An arginine in a loop of the target, a bacterial PemK/MazF family toxin from a type II toxin-antitoxin system, sat where all three heavy-chain CDRs of the starting antibody Fv met. The light chain reached the same loop and also lay against a neighboring strand.

The target sequence was: MTTEPGQVYLVDLGLAAKIRPMVVVSRKDANAPRALAVCAPMTTASRGSRYEIPVGRPGFLREQSFVNLQGLQSIQYHELKRMIGRLPDKEMQEVRRGLEWVFGLAGAKA

The starting Fv was: VH: QVQLVQSGAEVKKPGSSVKVSCKASGGTFTKSDIHWVRQAPGQGLEWIGRIYPKDDATNYNQKFKGRATITADKSTSTAYMELSSLRSEDTAVYYCARDPEGVNNFAPYWGQGTLVTVSS VL: QIQLTQSPSSLSASVGDRVTITCSASSSVANIYWYQQKPGKAPKAWIYYTSDLASGVPSRFSGSGSGTDYTLTISSLQPEDFATYYCQQYNELPFTFGGGTKVEIK

Co-folded model of the target and the binder:
Amino acid sequence: MTTEPGQVYLVDLGLAAKIRPMVVVSRKDANAPRALAVCAPMTTASRGSRYEIPVGRPGFLREQSFVNLQGLQSIQYHELKRMIGRLPDKEMQEVRRGLEWVFGLAGAKA
Amino acid sequence: QVQLVQSGAEVKKPGSSVKVSCKASGGTFTKSDIHWVRQAPGQGLEWIGRIYPKDDATNYNQKFKGRATITADKSTSTAYMELSSLRSEDTAVYYCARDPEGVNNFAPYWGQGTLVTVSS
Amino acid sequence: QIQLTQSPSSLSASVGDRVTITCSASSSVANIYWYQQKPGKAPKAWIYYTSDLASGVPSRFSGSGSGTDYTLTISSLQPEDFATYYCQQYNELPFTFGGGTKVEIK
């Protein structure tokens, strides 16, 4: 299995955890050393912070949605239950800018 | 018992407007997208737009933007689609379709259809 | 917008034949959804999320595919399968349908 950035999966972390949509933010790598993808959860609840990247109401979701970069985590491939959509490149550019800021990388706006 | 009941067939003149209703029962009306789709005689399916009744958010196929208006009345669990400036090419069966329990962006429930005939 | 091209537009086949209908998207989609429509009736949900059969759909139906190329297959055609089949994408707005494939029994 090879994931691509922008793919949105329903993710099941097992036991008491809710199934929730998460977007893949890690690069495509056919030679990845582990069966893991780095993902951020999608939410309809925003606190108006720079961690929450608005992505509008994409066709595969019902409500105005945000990518919550504060919830970034690695996801095992078997926890990716179903791909439900893919974010357009425009929204993924904003997600990538948000990640640069989250990590304090050179090139992020102040 | 999810059910969608549409208003009856209509005959219209070019240049006029039509408003089709779609009364929903079963499930939670406000948590379910309602889609409008049409089918011209002998032709395929064409998506017109959708509404999310919780917040009245709409999306339209650009082909119909400016002519189509989709609304919802939460108190009667009824969605409406109005198409203005009718032409003979608008002759079609108009369907509403609904996904009442909404983990899927797939509309499994369809109304019976409303034939709108536009003729001079 | 994403265009969906179905092939063939129509076909005739005998009871018991294996039938395959294709749906090609102009750009990558996550899933394709299938509807069955009989004359004078509203479309019925048939296959969702590419491969999941809707309730009551016989197991002779299957869906597969990824990216831009998707199929609906009937392993052994039955008389009640006479219908037009449409594919649809929900990946991006505007939502679009394929042109349909009319399946006729010889």

Every structure and binding effect described here, however plausible, was computed rather than measured. Numbering is sequential along each chain and follows no antibody scheme. Antibody residues are marked heavy or light, and all others belong to the target, where the arginine was R62, its loop ran from R57 to E63, and the strand from R82 to R86. Each candidate was built on and compared with the reference, the best design up to that point.

The first candidate combined heavy Y52Q with light N31W. The tyrosine, in CDR-H2, rested against target R62 and E63 and hydrogen-bonded to the latter, while the CDR-L1 asparagine bonded to the M83 backbone. The predicted effect was much weaker binding. No reliable bound structure emerged, but glutamine probably could not supply the ring's broad surface, and tryptophan may have been too large for the asparagine's place.

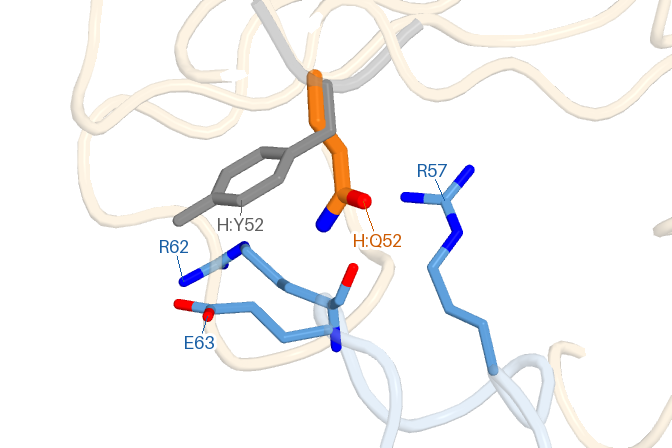
Heavy Y52Q is overlaid on the reference pose, with the old side chain gray, the new one orange, and target R57, R62 and E63 blue. In every panel, a dashed line is a polar contact in that particular model; the text counts only contacts that most of the models share.

Light Y49E, N91W and L93Q came next. The CDR-L2 tyrosine lay against target R82 and I84; in CDR-L3, the asparagine hydrogen-bonded to the R86 backbone and the leucine grazed R57 and G59. Calculations indicated that these replacements strongly disfavored complex formation. The Fv could not be placed with confidence, and any attraction between glutamate and R82 apparently failed to make up for what was removed.

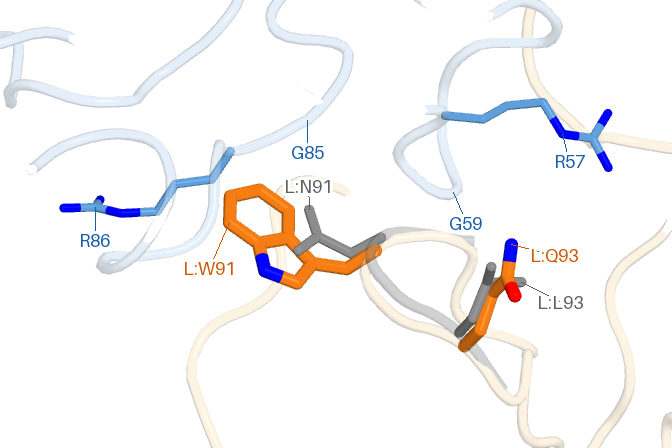
Light N91W and L93Q are overlaid on the reference pose beside target R57, G59, G85 and R86.

Another candidate joined heavy R50E and V103Q to light N91F. The CDR-H2 arginine bonded to the target G59 backbone, close to the like-charged R57. The CDR-H3 valine brushed R62, and the asparagine held the R86 backbone. The modelled verdict was a large impairment, with no dependable pose. Reversing a charge beside R57 looks attractive, but this set also removed side chains that bonded to the target backbone.

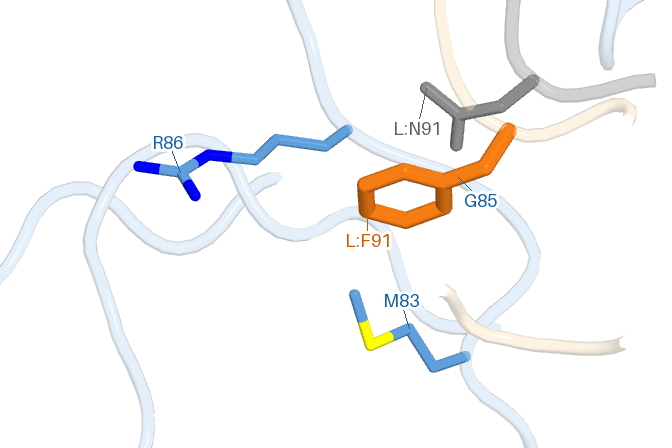
Light N91F is shown with target M83, G85 and R86.

Heavy N59Q lengthened a CDR-H2 side chain that hydrogen-bonded to target R57, and light A30S added a hydroxyl to a CDR-L1 alanine nestled against M83 and G85. Binding was expected to become far weaker. The resulting geometry was uncertain, though the outcome suggested that at least one position had little tolerance for extra size.

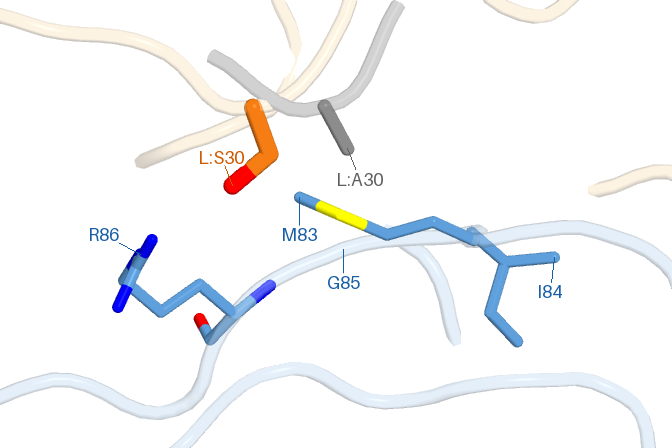
Light A30S appears beside target M83, I84, G85 and R86.

Heavy D33E was paired with heavy N105L. The CDR-H1 aspartate formed a salt bridge with target R57 and leaned on R62, while the CDR-H3 asparagine touched F60 and bonded to its backbone. In the calculations the pair favored complex formation, and this candidate became the reference.

The leucine lay across F60, L61 and R62, while the glutamate stayed against R62 without the R57 bridge. The heavy P100 backbone gained a hydrogen bond to R62 and heavy R50 settled against G59, although bonds from heavy Y52 to E63 and light Y90 to F60 disappeared. Broader nonpolar contact with the loop plausibly outweighed these losses, but neither replacement was tested alone.

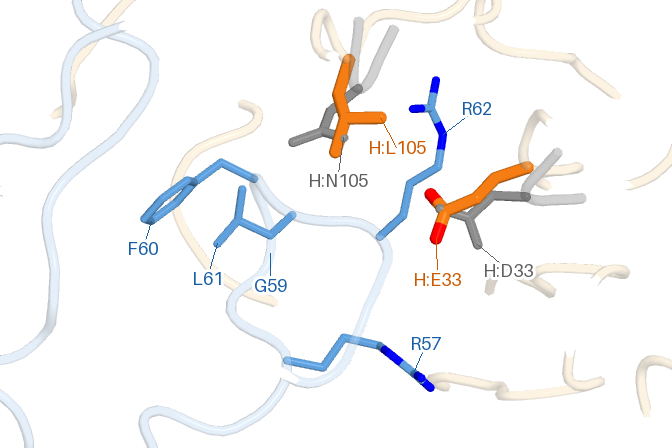
Heavy N105L and D33E are shown with target R57, G59, F60, L61 and R62.

On that background came heavy D99Y and N104Y with light N91D. In CDR-H3, the aspartate made a salt bridge with target R62 and the asparagine skimmed L10, R62 and R82; light N91 still bonded to the R86 backbone. The prediction was an impairment. Heavy Y99 lay against R62 and heavy Y104 against L10, while light D91 made no lasting contact. Although heavy Y52 regained its bond to E63, the new contacts seemed a poor trade for the salt bridge and the backbone bond.

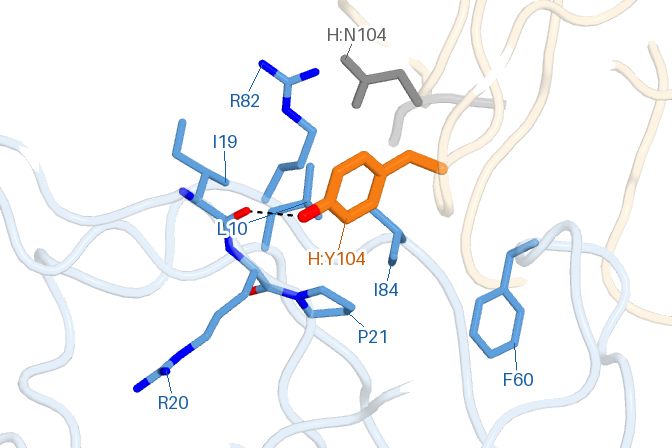
Heavy N104Y is drawn among target residues including L10, P21, F60, R82 and I84.

Heavy N59W, D99Q and N104I replaced, respectively, a faint contact with target R57, the salt bridge to R62, and glancing contacts with L10, R62 and R82. The computed effect was much weaker binding. No trustworthy pose remained to explain it, though removing a negative charge beside R62 was one plausible cost.

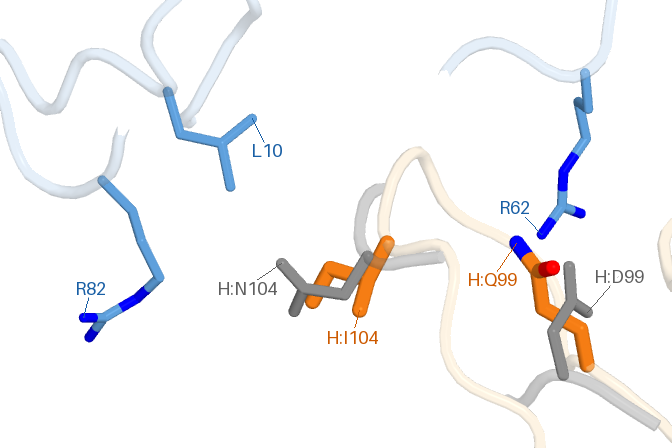
Heavy N104I and D99Q appear with target L10, R62 and R82.

The next candidate carried heavy V103M, at a valine now resting on target L10, and light A30H, at the alanine against M83 and G85. Calculations indicated that it greatly disfavored association, and they gave no clear binding mode. Both side chains grew, so crowding against the target's strands was a reasonable suspicion.

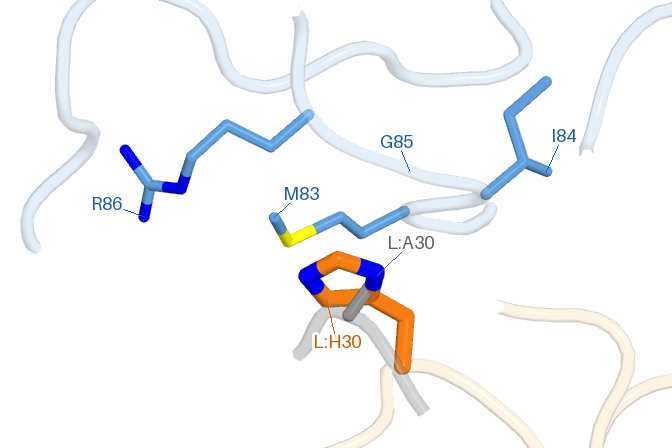
Light A30H is shown beside target M83, I84, G85 and R86.

Heavy K31Q and E33Q neutralized opposite charges in CDR-H1, where the lysine only grazed target R62 and the glutamate lay against it. A severe impairment was predicted. The bound arrangement was unresolved, but an acid at heavy position 33 may have helped offset the loop's arginines even without a direct salt bridge.

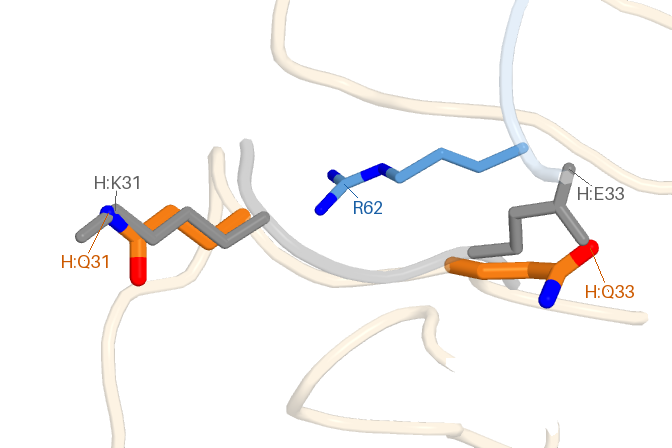
Heavy E33Q and K31Q are drawn with target R62.

Heavy A57W enlarged a CDR-H2 alanine that touched target R57, while light F95H changed a CDR-L3 ring that covered G59. The expected result was far weaker binding. With no convincing complex to inspect, excess bulk at the first position and added polarity at the second both remained possible causes.

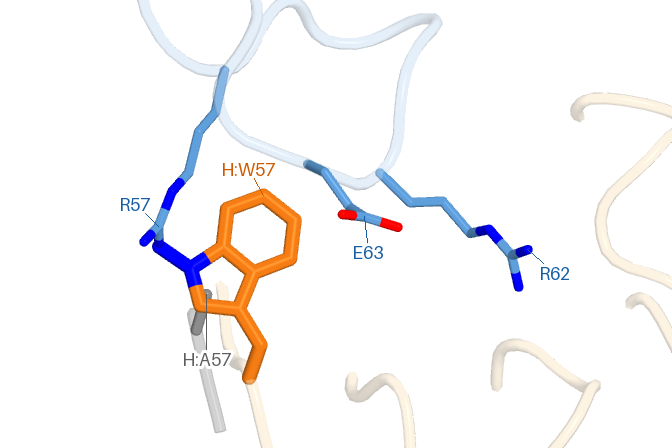
Heavy A57W appears near target R57, R62 and E63.

Heavy A57G instead removed the methyl group next to target R57, and light N91D put an acid in place of the amide that bonded to the R86 backbone. Complex formation was computed to be strongly disfavored, and the pose was indeterminate. Glycine may have loosened CDR-H2, and a charged aspartate side chain cannot donate a hydrogen bond as asparagine can.

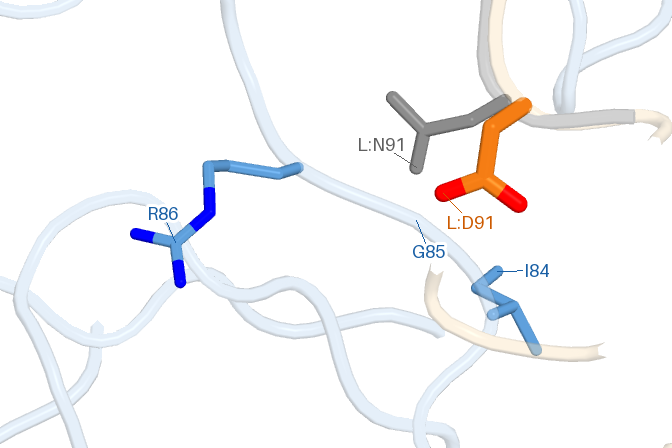
Light N91D is shown with target I84, G85 and R86.

Heavy Y52K and D99W changed the ring lying on target R62 and E63 and the acid paired with R62. The modelled outcome was a major impairment, without a credible bound structure. Lysine could in principle pair with E63, but giving up both existing partners of R62 probably cost more.

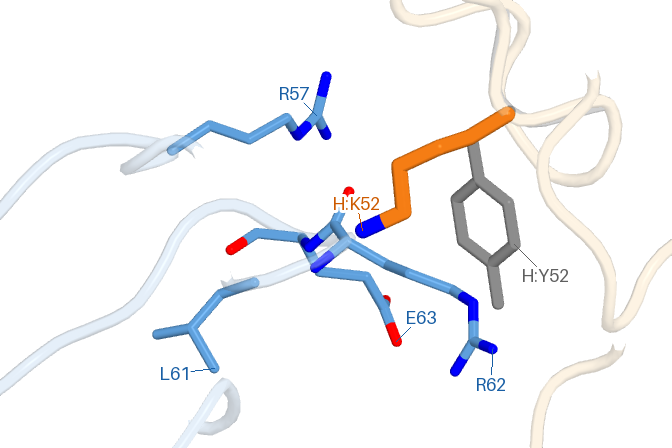
Heavy Y52K is overlaid on the reference pose with target R57, L61, R62 and E63.

Heavy R50Y and Y52R swapped residue types within CDR-H2. The original arginine touched target G59 and bonded to its backbone, and the tyrosine covered R62 and E63. Binding was predicted to weaken. Heavy Y50 now met R62 and heavy R52 formed a salt bridge with E63, while heavy E33 paired with R62. However, heavy K54 lost its bridge to E63, and heavy D99 and P100 lost their bridge and hydrogen bond to R62. The new charge pairs seemed merely to displace old ones while backbone bonds were given up.

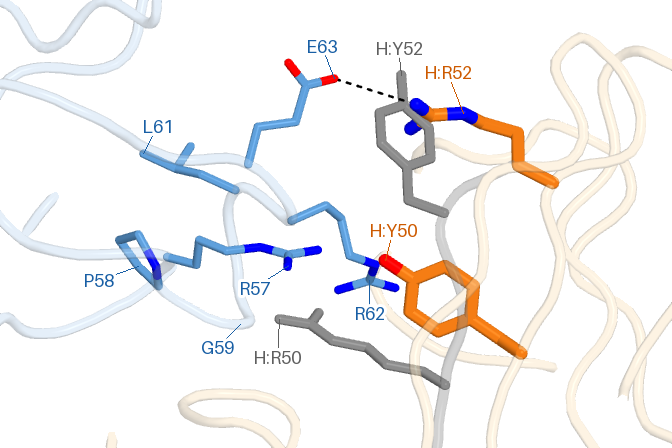
Heavy R50Y and Y52R are drawn with target R57, P58, G59, L61, R62 and E63.

Light A30I, N91Y and L93Q altered the alanine against target M83 and G85, the asparagine bonded to R86, and the leucine now resting on G59. The calculations weighed heavily against complex formation and yielded no reliable placement. Larger side chains may have prevented the light chain from approaching the strand closely.

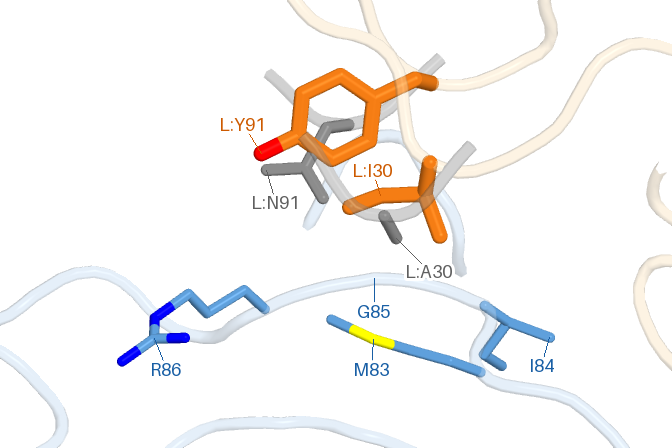
Light A30I and N91Y appear beside target M83, I84, G85 and R86.

Heavy E33D, which restored the starting aspartate, came with heavy D55S and light Y90N. The glutamate leaned on target R62, heavy D55 in CDR-H2 had no persistent target contact, and the CDR-L3 tyrosine brushed G59 and F60. The prediction was a large improvement, and all three replacements passed into the reference.

Heavy D33 formed salt bridges with R57 and R62, heavy S55 grazed E63, and light N90 made a backbone-to-backbone hydrogen bond with F60. Heavy R50 gained a bond to the P58 backbone, while heavy K54 lost its bridge to E63. The shorter acid may have fitted better between the arginines, although its contribution could not be separated from the others.

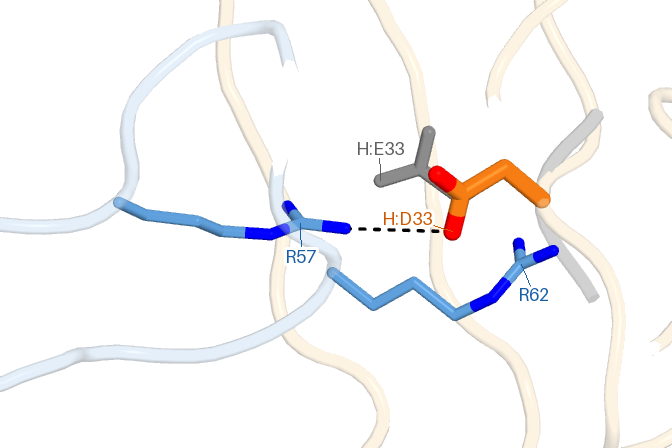
Heavy E33D is shown with target R57 and R62.

Light N90R and F95L followed, at the asparagine whose backbone bonded to target F60 and the phenylalanine covering G59. The expected effect was stronger binding, and this candidate became the reference. Light R90 kept the backbone bond, which needs no particular side-chain group, and light L95 only skimmed G59. Heavy D33 lost its bridge to R62, and heavy R50 its bond to G59. These contacts did not explain the gain.

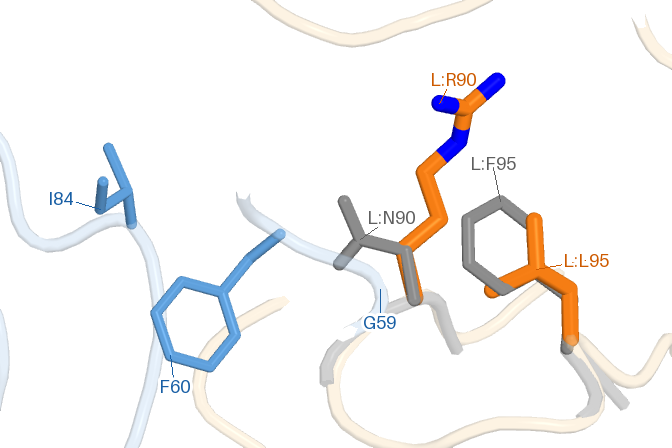
Light N90R and F95L are drawn with target G59, F60 and I84.

Heavy Y52M was combined with light R90Y and N91D. The tyrosine lay on target R62 and E63, while the light-chain residues bonded to the backbones of F60 and R86, respectively. Calculations indicated that the set sharply disfavored binding and left the pose unsettled. Tyrosine at light position 90 had been compatible with a bound structure earlier, so suspicion fell more on the other replacements.

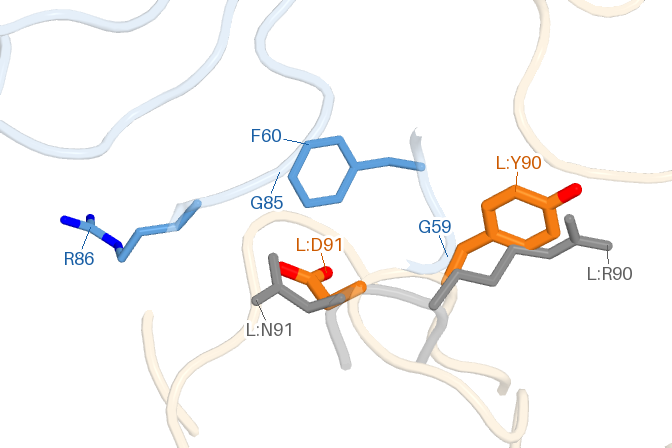
Light N91D and R90Y appear with target G59, F60, G85 and R86.

Heavy N104Y was also tried with light Y33M. The asparagine made glancing contact with target L10 and R82, and the CDR-L1 tyrosine had no consistent target partner. The computed verdict was a large impairment. Heavy Y104 spread over L10, P21, L61 and I84, but heavy V103 lost contact with L10 and heavy L105 with L61, and light M33 found no stable partner. The new ring may have displaced its neighbors, or light Y33 may have supported the binding loops from within the Fv.

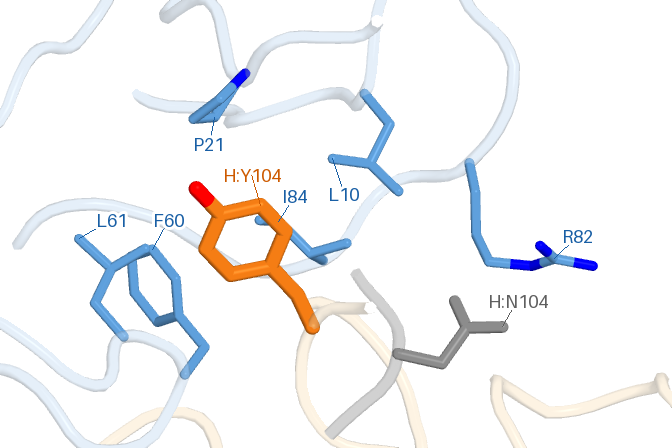
Heavy N104Y is shown among target L10, P21, F60, L61, R82 and I84.

The best design overall was the candidate that introduced light N90R and F95L. It differed from the start by heavy D55S and N105L and light Y90R and F95L, and it was predicted to bind far better, with a confidently modelled interface.

Its sequence was: VH: QVQLVQSGAEVKKPGSSVKVSCKASGGTFTKSDIHWVRQAPGQGLEWIGRIYPKSDATNYNQKFKGRATITADKSTSTAYMELSSLRSEDTAVYYCARDPEGVNLFAPYWGQGTLVTVSS VL: QIQLTQSPSSLSASVGDRVTITCSASSSVANIYWYQQKPGKAPKAWIYYTSDLASGVPSRFSGSGSGTDYTLTISSLQPEDFATYYCQQRNELPLTFGGGTKVEIK

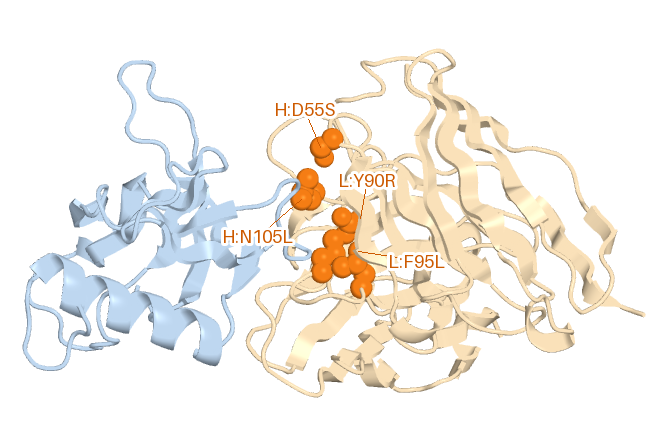
The whole final complex is shown with the target pale blue, the Fv pale orange, and side chains that differ from the start as orange spheres.

Taken together, the predictions favored a binder that met the target's arginine-bearing loop with both acids and nonpolar surface. That meant aspartate at heavy 33 paired with R57, aspartate retained at heavy 99, tyrosine at heavy 52 over R62 and E63, and leucine at heavy 105 across F60, L61 and R62. Heavy R50 bonded to the loop's backbone despite the nearby like charge, heavy A57 and N59 met target R57, and the backbones of heavy P100 and G102 held R62. Light 90 bonded to F60 through its backbone, and arginine there did best in company with leucine at light 95.

Along the strands, the predictions favored a small alanine at light 30, asparagines at light 31 and 91 for the M83 and R86 backbones, light Y49 and D52 around R82, and valine at heavy 103 against L10. They disfavored candidates that removed the acids near R62, replaced heavy Y52 or light N91, or added bulk at light 30 or heavy 104, even when a larger ring touched more of the target. Because replacements always came in groups, these preferences were best supported where different combinations pointed the same way.